Designing a minibinder against an archaeal nicotinamide-nucleotide adenylyltransferase

How can a small helical protein cover a surface where leucines and aromatic rings lie among charged side chains and exposed loop backbone? This site on an archaeal nicotinamide-nucleotide adenylyltransferase poses that problem, because burying nonpolar surface can also strip water from polar groups that then need new partners.

Target sequence: MKKTGDDILKKVGLYVGRFQPFHLGHLFAVKYALKRVDELIIVIGSSQKSHEPRHPFTTGERITMIVRSLEEEKIPRSSYLIVPVPDTEVHPTWVSLVEFMCPKFNIVFSNDPLTIRLMEESGYKVIQVPLKNREFLSGTEIRRRILKDLDWQSYVPAAVRDFIMEIDGCERIKVISKNND

Starting 71-residue binder: MEIEKQLEEIMEKNKLSEEELKEIFKKFLKDYQEEFKGLGFKIETFEDFMKQDEDEQDLVLKFFINWLERN

Predicted starting complex, target first:
Amino acid sequence: MKKTGDDILKKVGLYVGRFQPFHLGHLFAVKYALKRVDELIIVIGSSQKSHEPRHPFTTGERITMIVRSLEEEKIPRSSYLIVPVPDTEVHPTWVSLVEFMCPKFNIVFSNDPLTIRLMEESGYKVIQVPLKNREFLSGTEIRRRILKDLDWQSYVPAAVRDFIMEIDGCERIKVISKNND
Amino acid sequence: MEIEKQLEEIMEKNKLSEEELKEIFKKFLKDYQEEFKGLGFKIETFEDFMKQDEDEQDLVLKFFINWLERN
């Protein structure tokens, strides 16, 4: 230990998303958070869902997208942890589930109003990521572009584009959207 | 990574001079002007881009790299 005055609490951040798929807005948020914390917990919400129109990708596939994207950015694997968290039936219990499943964290990064409210009620500081009006850079818009055979590739990291193509993910989305449930 | 180094890597990979990079970047900005405005970025020129903070520059460069691969 170099100095007693330098024994300040480690900053552990938490960032929540569905990542359906992981896109450049998510990458921006992760990199923003990592500049402000020592370690980042990336929580994959709705981890139980896949093969649905709004949730086409499995948790394992979403983890793969994130890991390969961050490797591409040369972000050390030791600087983050990915934790899948399922939905709860009652929203107020969700923070307790996150706390149960995750290592301790100090700071939450989020622009989602419900996440902000729930975390603040539980006593956490929430930092909003400075990226406005993300309508065109959202999972919903990217999935829409895939359905319409429009340019979706420009909105995701190269690793995500390559992975979606590798697993024939565009075809999966199209088939699911024909009401295959 | 420093913005200048990232631009140098892009130029090397794509075999572009600095002047060619700036001209291609102008074409790219024309395609994405409304998207960046929607994110809250005011980027109309290469000079505007160079004045953005590091986080914004990084995101814009990701779009640019993806755009280059398609063109």

All structures and outcomes here come from a structure prediction model, and no binding was measured. Each variant is compared with the parent sequence, the best design so far.

1. What happens when E56Y, F63H, E69R and R70M are made together? Result: The variant ranks far lower. The model finds no reliable placement for it. In the parent sequence, binder Phe63 sits against target Leu24, Phe136, Leu137, Ser154 and Tyr155, while binder Glu69 and Arg70 form salt bridges with target Arg161 and Asp151. A more polar ring and the removal of both charge pairs could each contribute.

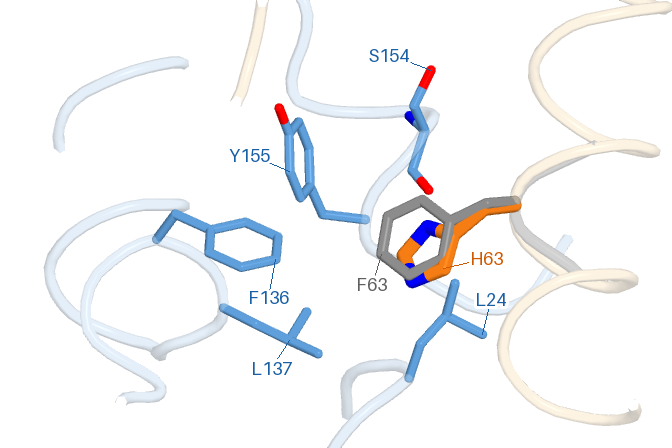
F63H, laid onto the earlier pose, near target Leu24, Phe136 and Tyr155, with the old side chain gray, the new one orange and target residues blue. The close-ups each come from a single predicted structure, whose polar contacts are dashed; the discussion ignores those that don't recur across predictions.

2. How does F63P fare alone? Result: Predicted affinity decreases sharply. Again the binder cannot be placed with confidence. Proline removes the ring and lacks a backbone amide hydrogen, so it probably distorts the binder's fourth helix, which carries much of the interface.

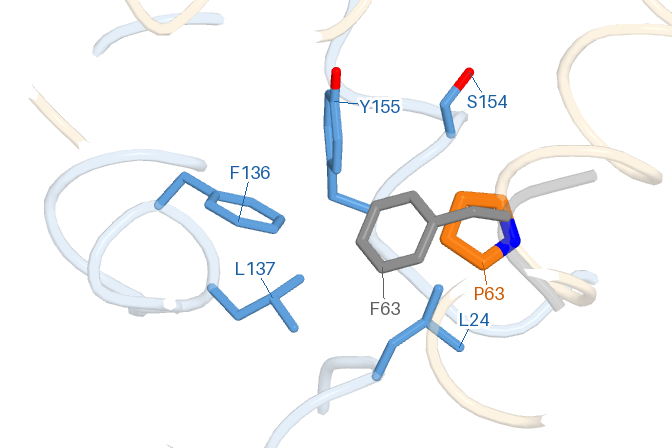
F63P beside target Leu24, Phe136, Leu137 and Tyr155.

3. What does D58N do? Result: By the model, this variant is less likely to bind. Binder Asp58 pairs with target Lys31 but also lies near the like-charged target Glu73. Neutral asparagine only grazes Lys31, suggesting that the salt bridge is worth more than relief from the repulsion.

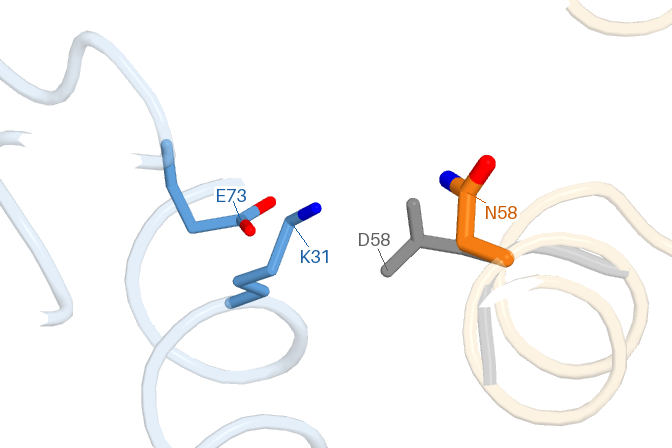
D58N with target Lys31 and Glu73.

4. What follows from E35K, L39M, E54I and L59G? Result: The ranking falls steeply. No dependable complex emerges. Binder Leu59 had rested on target Leu24, Phe28 and Leu131, and binder Glu54 had paired with target Lys35. Losing these contacts and putting flexible glycine in a helix are plausible causes, though no edit is isolated.

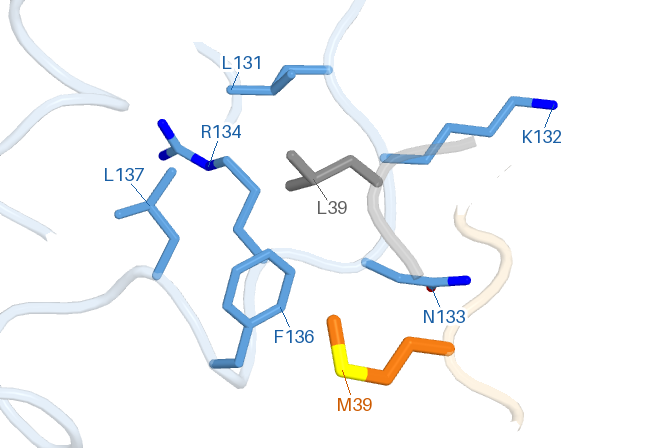
L39M, laid onto the earlier pose, with target Leu131, Lys132, Arg134 and Phe136.

5. How does the added hydroxyl of F63Y affect the design? Result: Predicted affinity decreases. Binder Tyr63 keeps contact with target Leu24 and Tyr155 but loses Phe136, Leu137 and Ser154. The longer, more polar ring seems to fit poorly, despite new hydrogen bonds elsewhere.

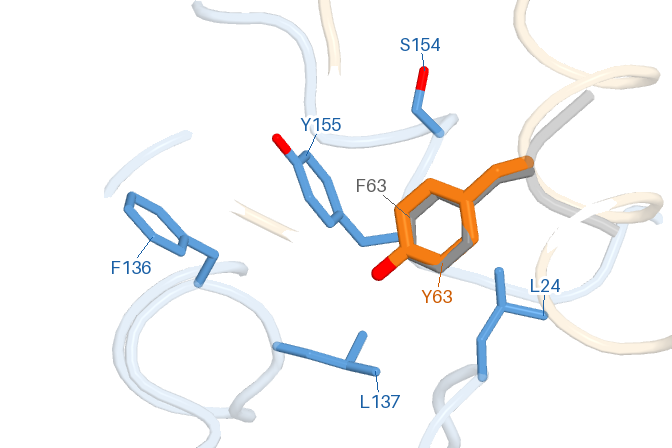
F63Y among target Leu24, Phe136, Leu137, Ser154 and Tyr155.

6. What is the effect of E35F? Result: The variant ranks higher and becomes the parent sequence. Binder Glu35, in the second helix, lay against target Phe136 alone, whereas phenylalanine also reaches target Leu137 and Tyr155. A ring probably suits this nonpolar patch better than a carboxylate, even though binder Leu39 and Phe63 give up their contact with Phe136.

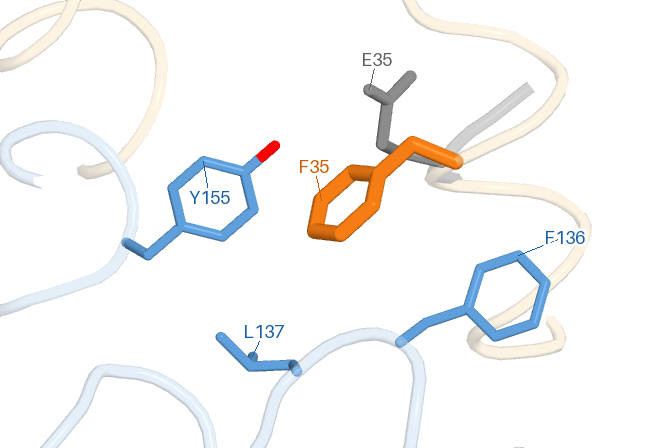
E35F with target Phe136, Leu137 and Tyr155.

7. Where do M11K, F35D, E56Y and K62S leave the design? Result: It ranks about the same, and the edits are not kept. Binder Asp35 retains only target Phe136, and binder Ser62 loses the salt bridge to target Glu73. Binder Tyr56 may compensate by leaning on target Phe28 and hydrogen bonding to the backbone of target Pro130. Binder position 11 makes no lasting contact either way.

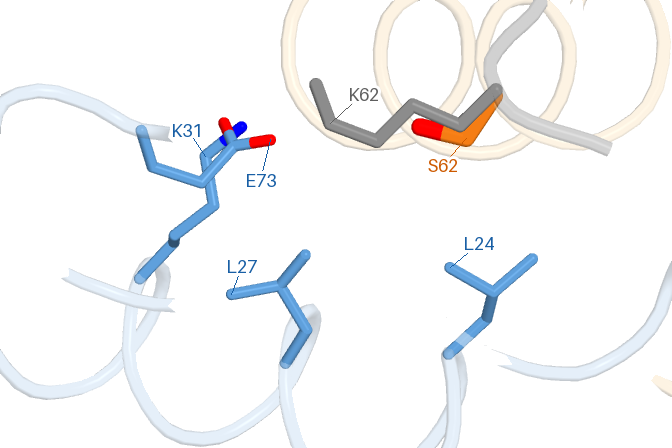
K62S near target Leu24, Leu27, Lys31 and Glu73.

8. Does G38D change the prediction? Result: Predicted affinity is essentially unchanged, and glycine stays. Binder Gly38, in the second helix, only brushes a target loop. Aspartate adds a backbone hydrogen bond to target Asn133, perhaps offset by the lost bond between binder Arg70 and target Gln153.

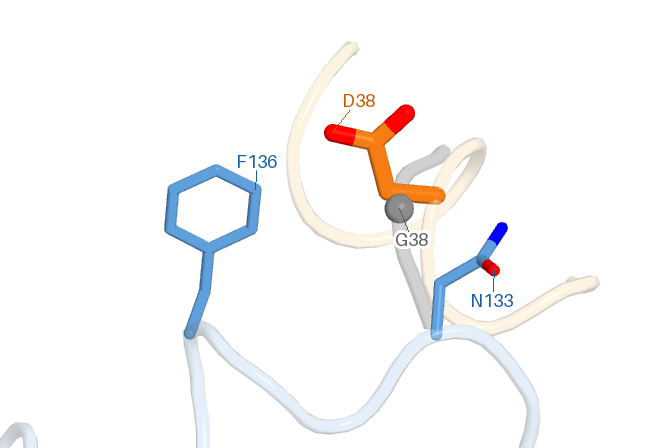
G38D beside target Asn133 and Phe136.

9. What comes of removing a hydroxyl with Y32F? Result: The ranking holds level, so the parent sequence stands. Binder Tyr32 lightly touches target Asp151, while phenylalanine settles against target Ser154 and Tyr155. The contacts do not explain why this extra packing brings no gain.

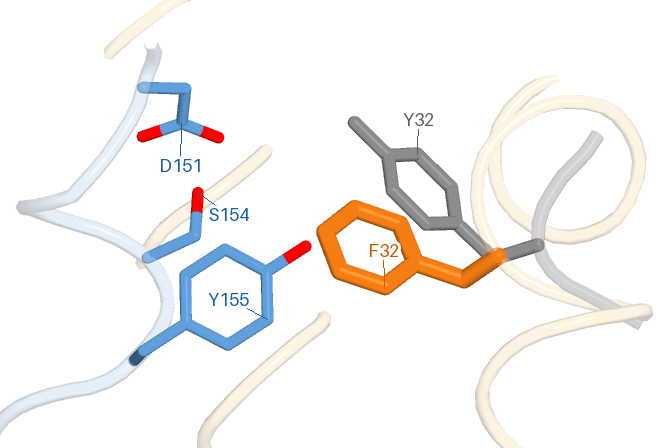
Y32F with target Asp151, Ser154 and Tyr155.

10. How does E56L compare? Result: By the model it is about as likely to bind, and it is not adopted. Leucine turns a glancing contact with target Phe28 into steady packing, but binder Arg70 lets go of target Gln153. The two changes may cancel.

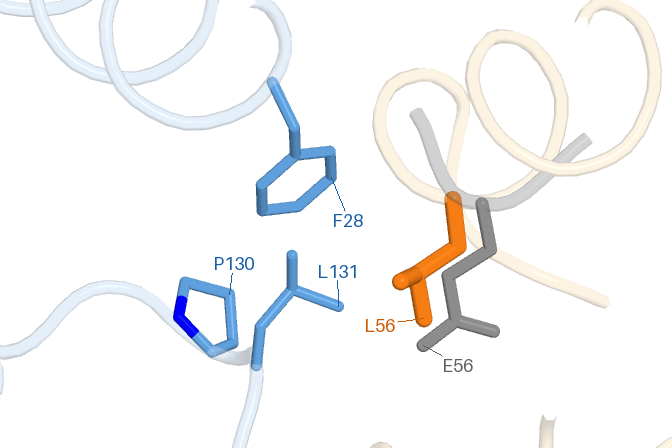
E56L near target Phe28, Pro130 and Leu131.

11. What happens with D55L, F63V, E69Y and R70Q, all in the fourth helix? Result: Predicted affinity increases, and all four edits carry forward. Binder Leu55 gives up a salt bridge with target Lys35 but packs across target Phe28, Lys31, Tyr32 and Lys35, plausibly using the lysines' hydrocarbon stems. Binder Gln70 trades a salt bridge with target Asp151 for hydrogen bonds to it and target Ser154. Binder Val63 and Tyr69 make only faint contact. No single edit can take the credit, but a ring at binder position 63 is evidently dispensable in this setting.

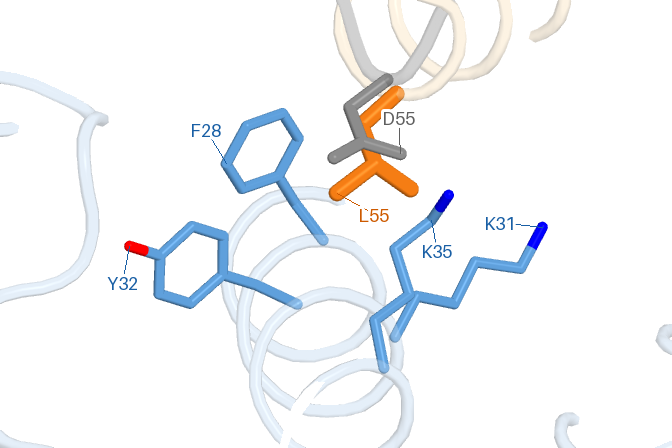
D55L with target Phe28, Lys31, Tyr32 and Lys35.

12. What does F41Y do in the binder's loop? Result: This variant ranks lower. Either ring rests on target Leu131, so the contacts leave the drop unexplained. One possibility is that the hydroxyl enters nonpolar surroundings without a partner.

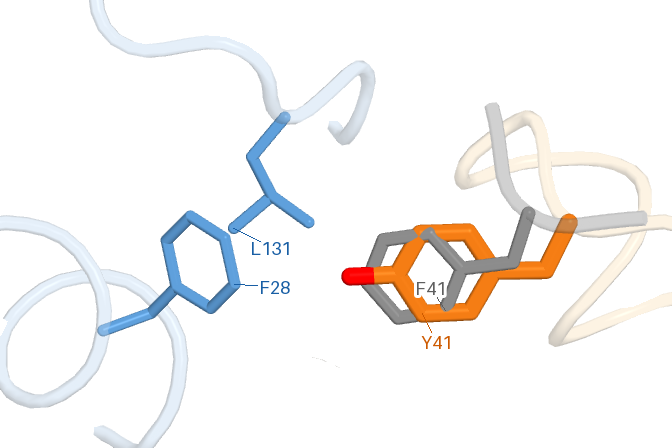
F41Y beside target Phe28 and Leu131.

13. How do F35Y, D58E, L59M and V63I fare together? Result: The model rates the variant far less likely to bind. Binder Tyr35 gains a hydrogen bond to the backbone of target Phe136 but loses target Leu137, and binder Lys62 leaves target Leu27. Yet binder Glu58 keeps the salt bridge, Met59 adds target Leu131 and Leu137, and binder Ile63 meets target Leu24. These contacts do not account for so large a fall; several larger side chains together may crowd the interface.

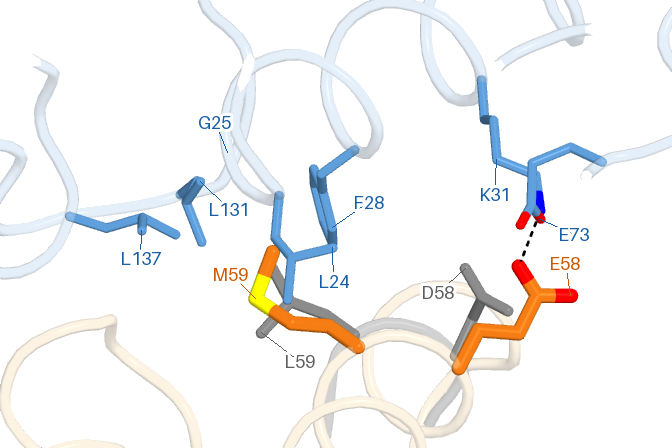
L59M and D58E with target Leu24, Phe28, Lys31, Glu73, Leu131 and Leu137.

14. What is the effect of G40Q? Result: It ranks higher and joins the parent sequence. Binder Gly40 scarcely reaches target Lys132, whereas glutamine lies along target Leu131 and Lys132 and hydrogen bonds to the latter's backbone. Binder Leu39 loses its hold on that loop, while binder Glu34 gains target Phe136 and the backbone of binder Phe35 bonds to target Asn133. Glutamine's carbon stem and amide tip appear to suit this mixed surface.

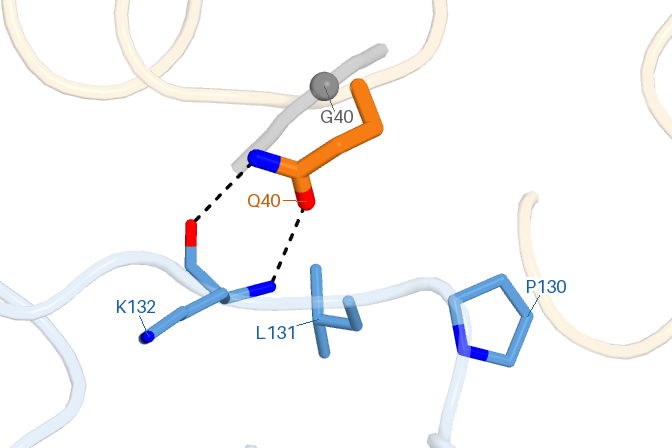
G40Q with target Pro130, Leu131 and Lys132.

15. What follows from F35D, Q40G, L55D and Y69D? Result: There is a large decrease in predicted affinity. Binder Asp35 keeps only target Phe136, binder Gly40 nearly loses the target loop, and binder Asp55 packs only against target Phe28. Salt bridges form with target Lys35 and Arg161, and binder Leu39 regains loop contacts, but these apparently cannot replace the lost packing.

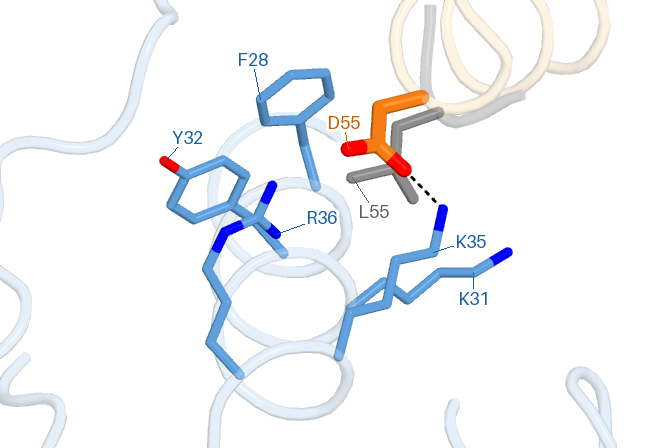
L55D near target Phe28, Lys31, Tyr32 and Lys35.

16. What does Y69D do by itself? Result: The ranking is about the same, and tyrosine stays. Packing against target Arg161 gives way to a salt bridge with it, seemingly an even trade. This suggests that the previous variant's fall owes more to its other three edits.

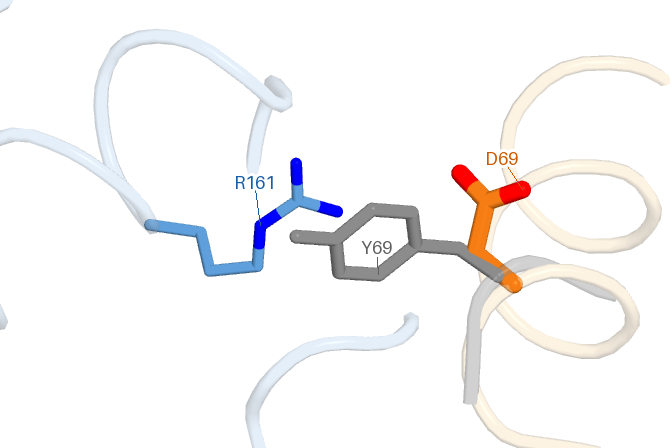
Y69D beside target Arg161.

The best design is variant 14, which ranks far higher than the start and has a confidently predicted interface. It carries E35F, G40Q, D55L, F63V, E69Y and R70Q.

Final sequence: MEIEKQLEEIMEKNKLSEEELKEIFKKFLKDYQEFFKGLQFKIETFEDFMKQDELEQDLVLKVFINWLYQN

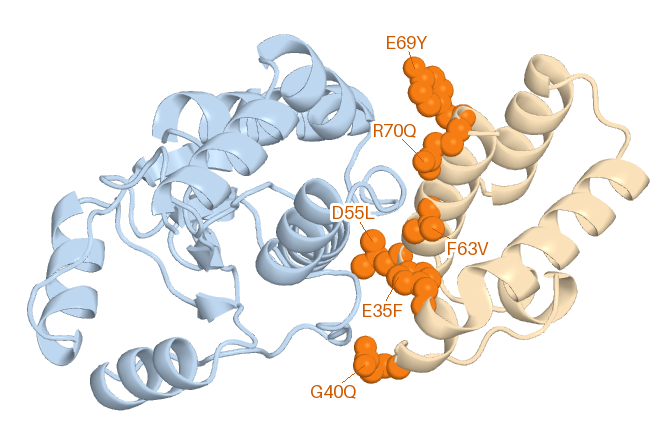
The final complex, with the target pale blue, the binder pale orange and side chains that differ from the start as orange spheres.

The predictions favor nonpolar packing supported by polar contacts. The clearest preferences are phenylalanine at binder position 35, against target Phe136, Leu137 and Tyr155, and glutamine at binder position 40, along target Leu131 and Lys132. Binder Leu55 and Leu59 cover the target helix running from Leu24 to Lys35, while binder Tyr32, Asn66 and Gln70 hydrogen bond to the target loop around Ser154. Support for binder Leu55, Val63 and Gln70 comes only from combined edits.

Among charges, the model favors keeping binder Asp58 opposite target Lys31. Binder Glu54 and Lys62 also retain salt bridges, though neither is tested alone, and position 69 accepts tyrosine or aspartate. On the binder, the predictions argue against proline at position 63, tyrosine at 41 or 63, and shrinking positions 35, 40 and 55 together. They also caution against assuming that several conservative edits will be harmless in combination.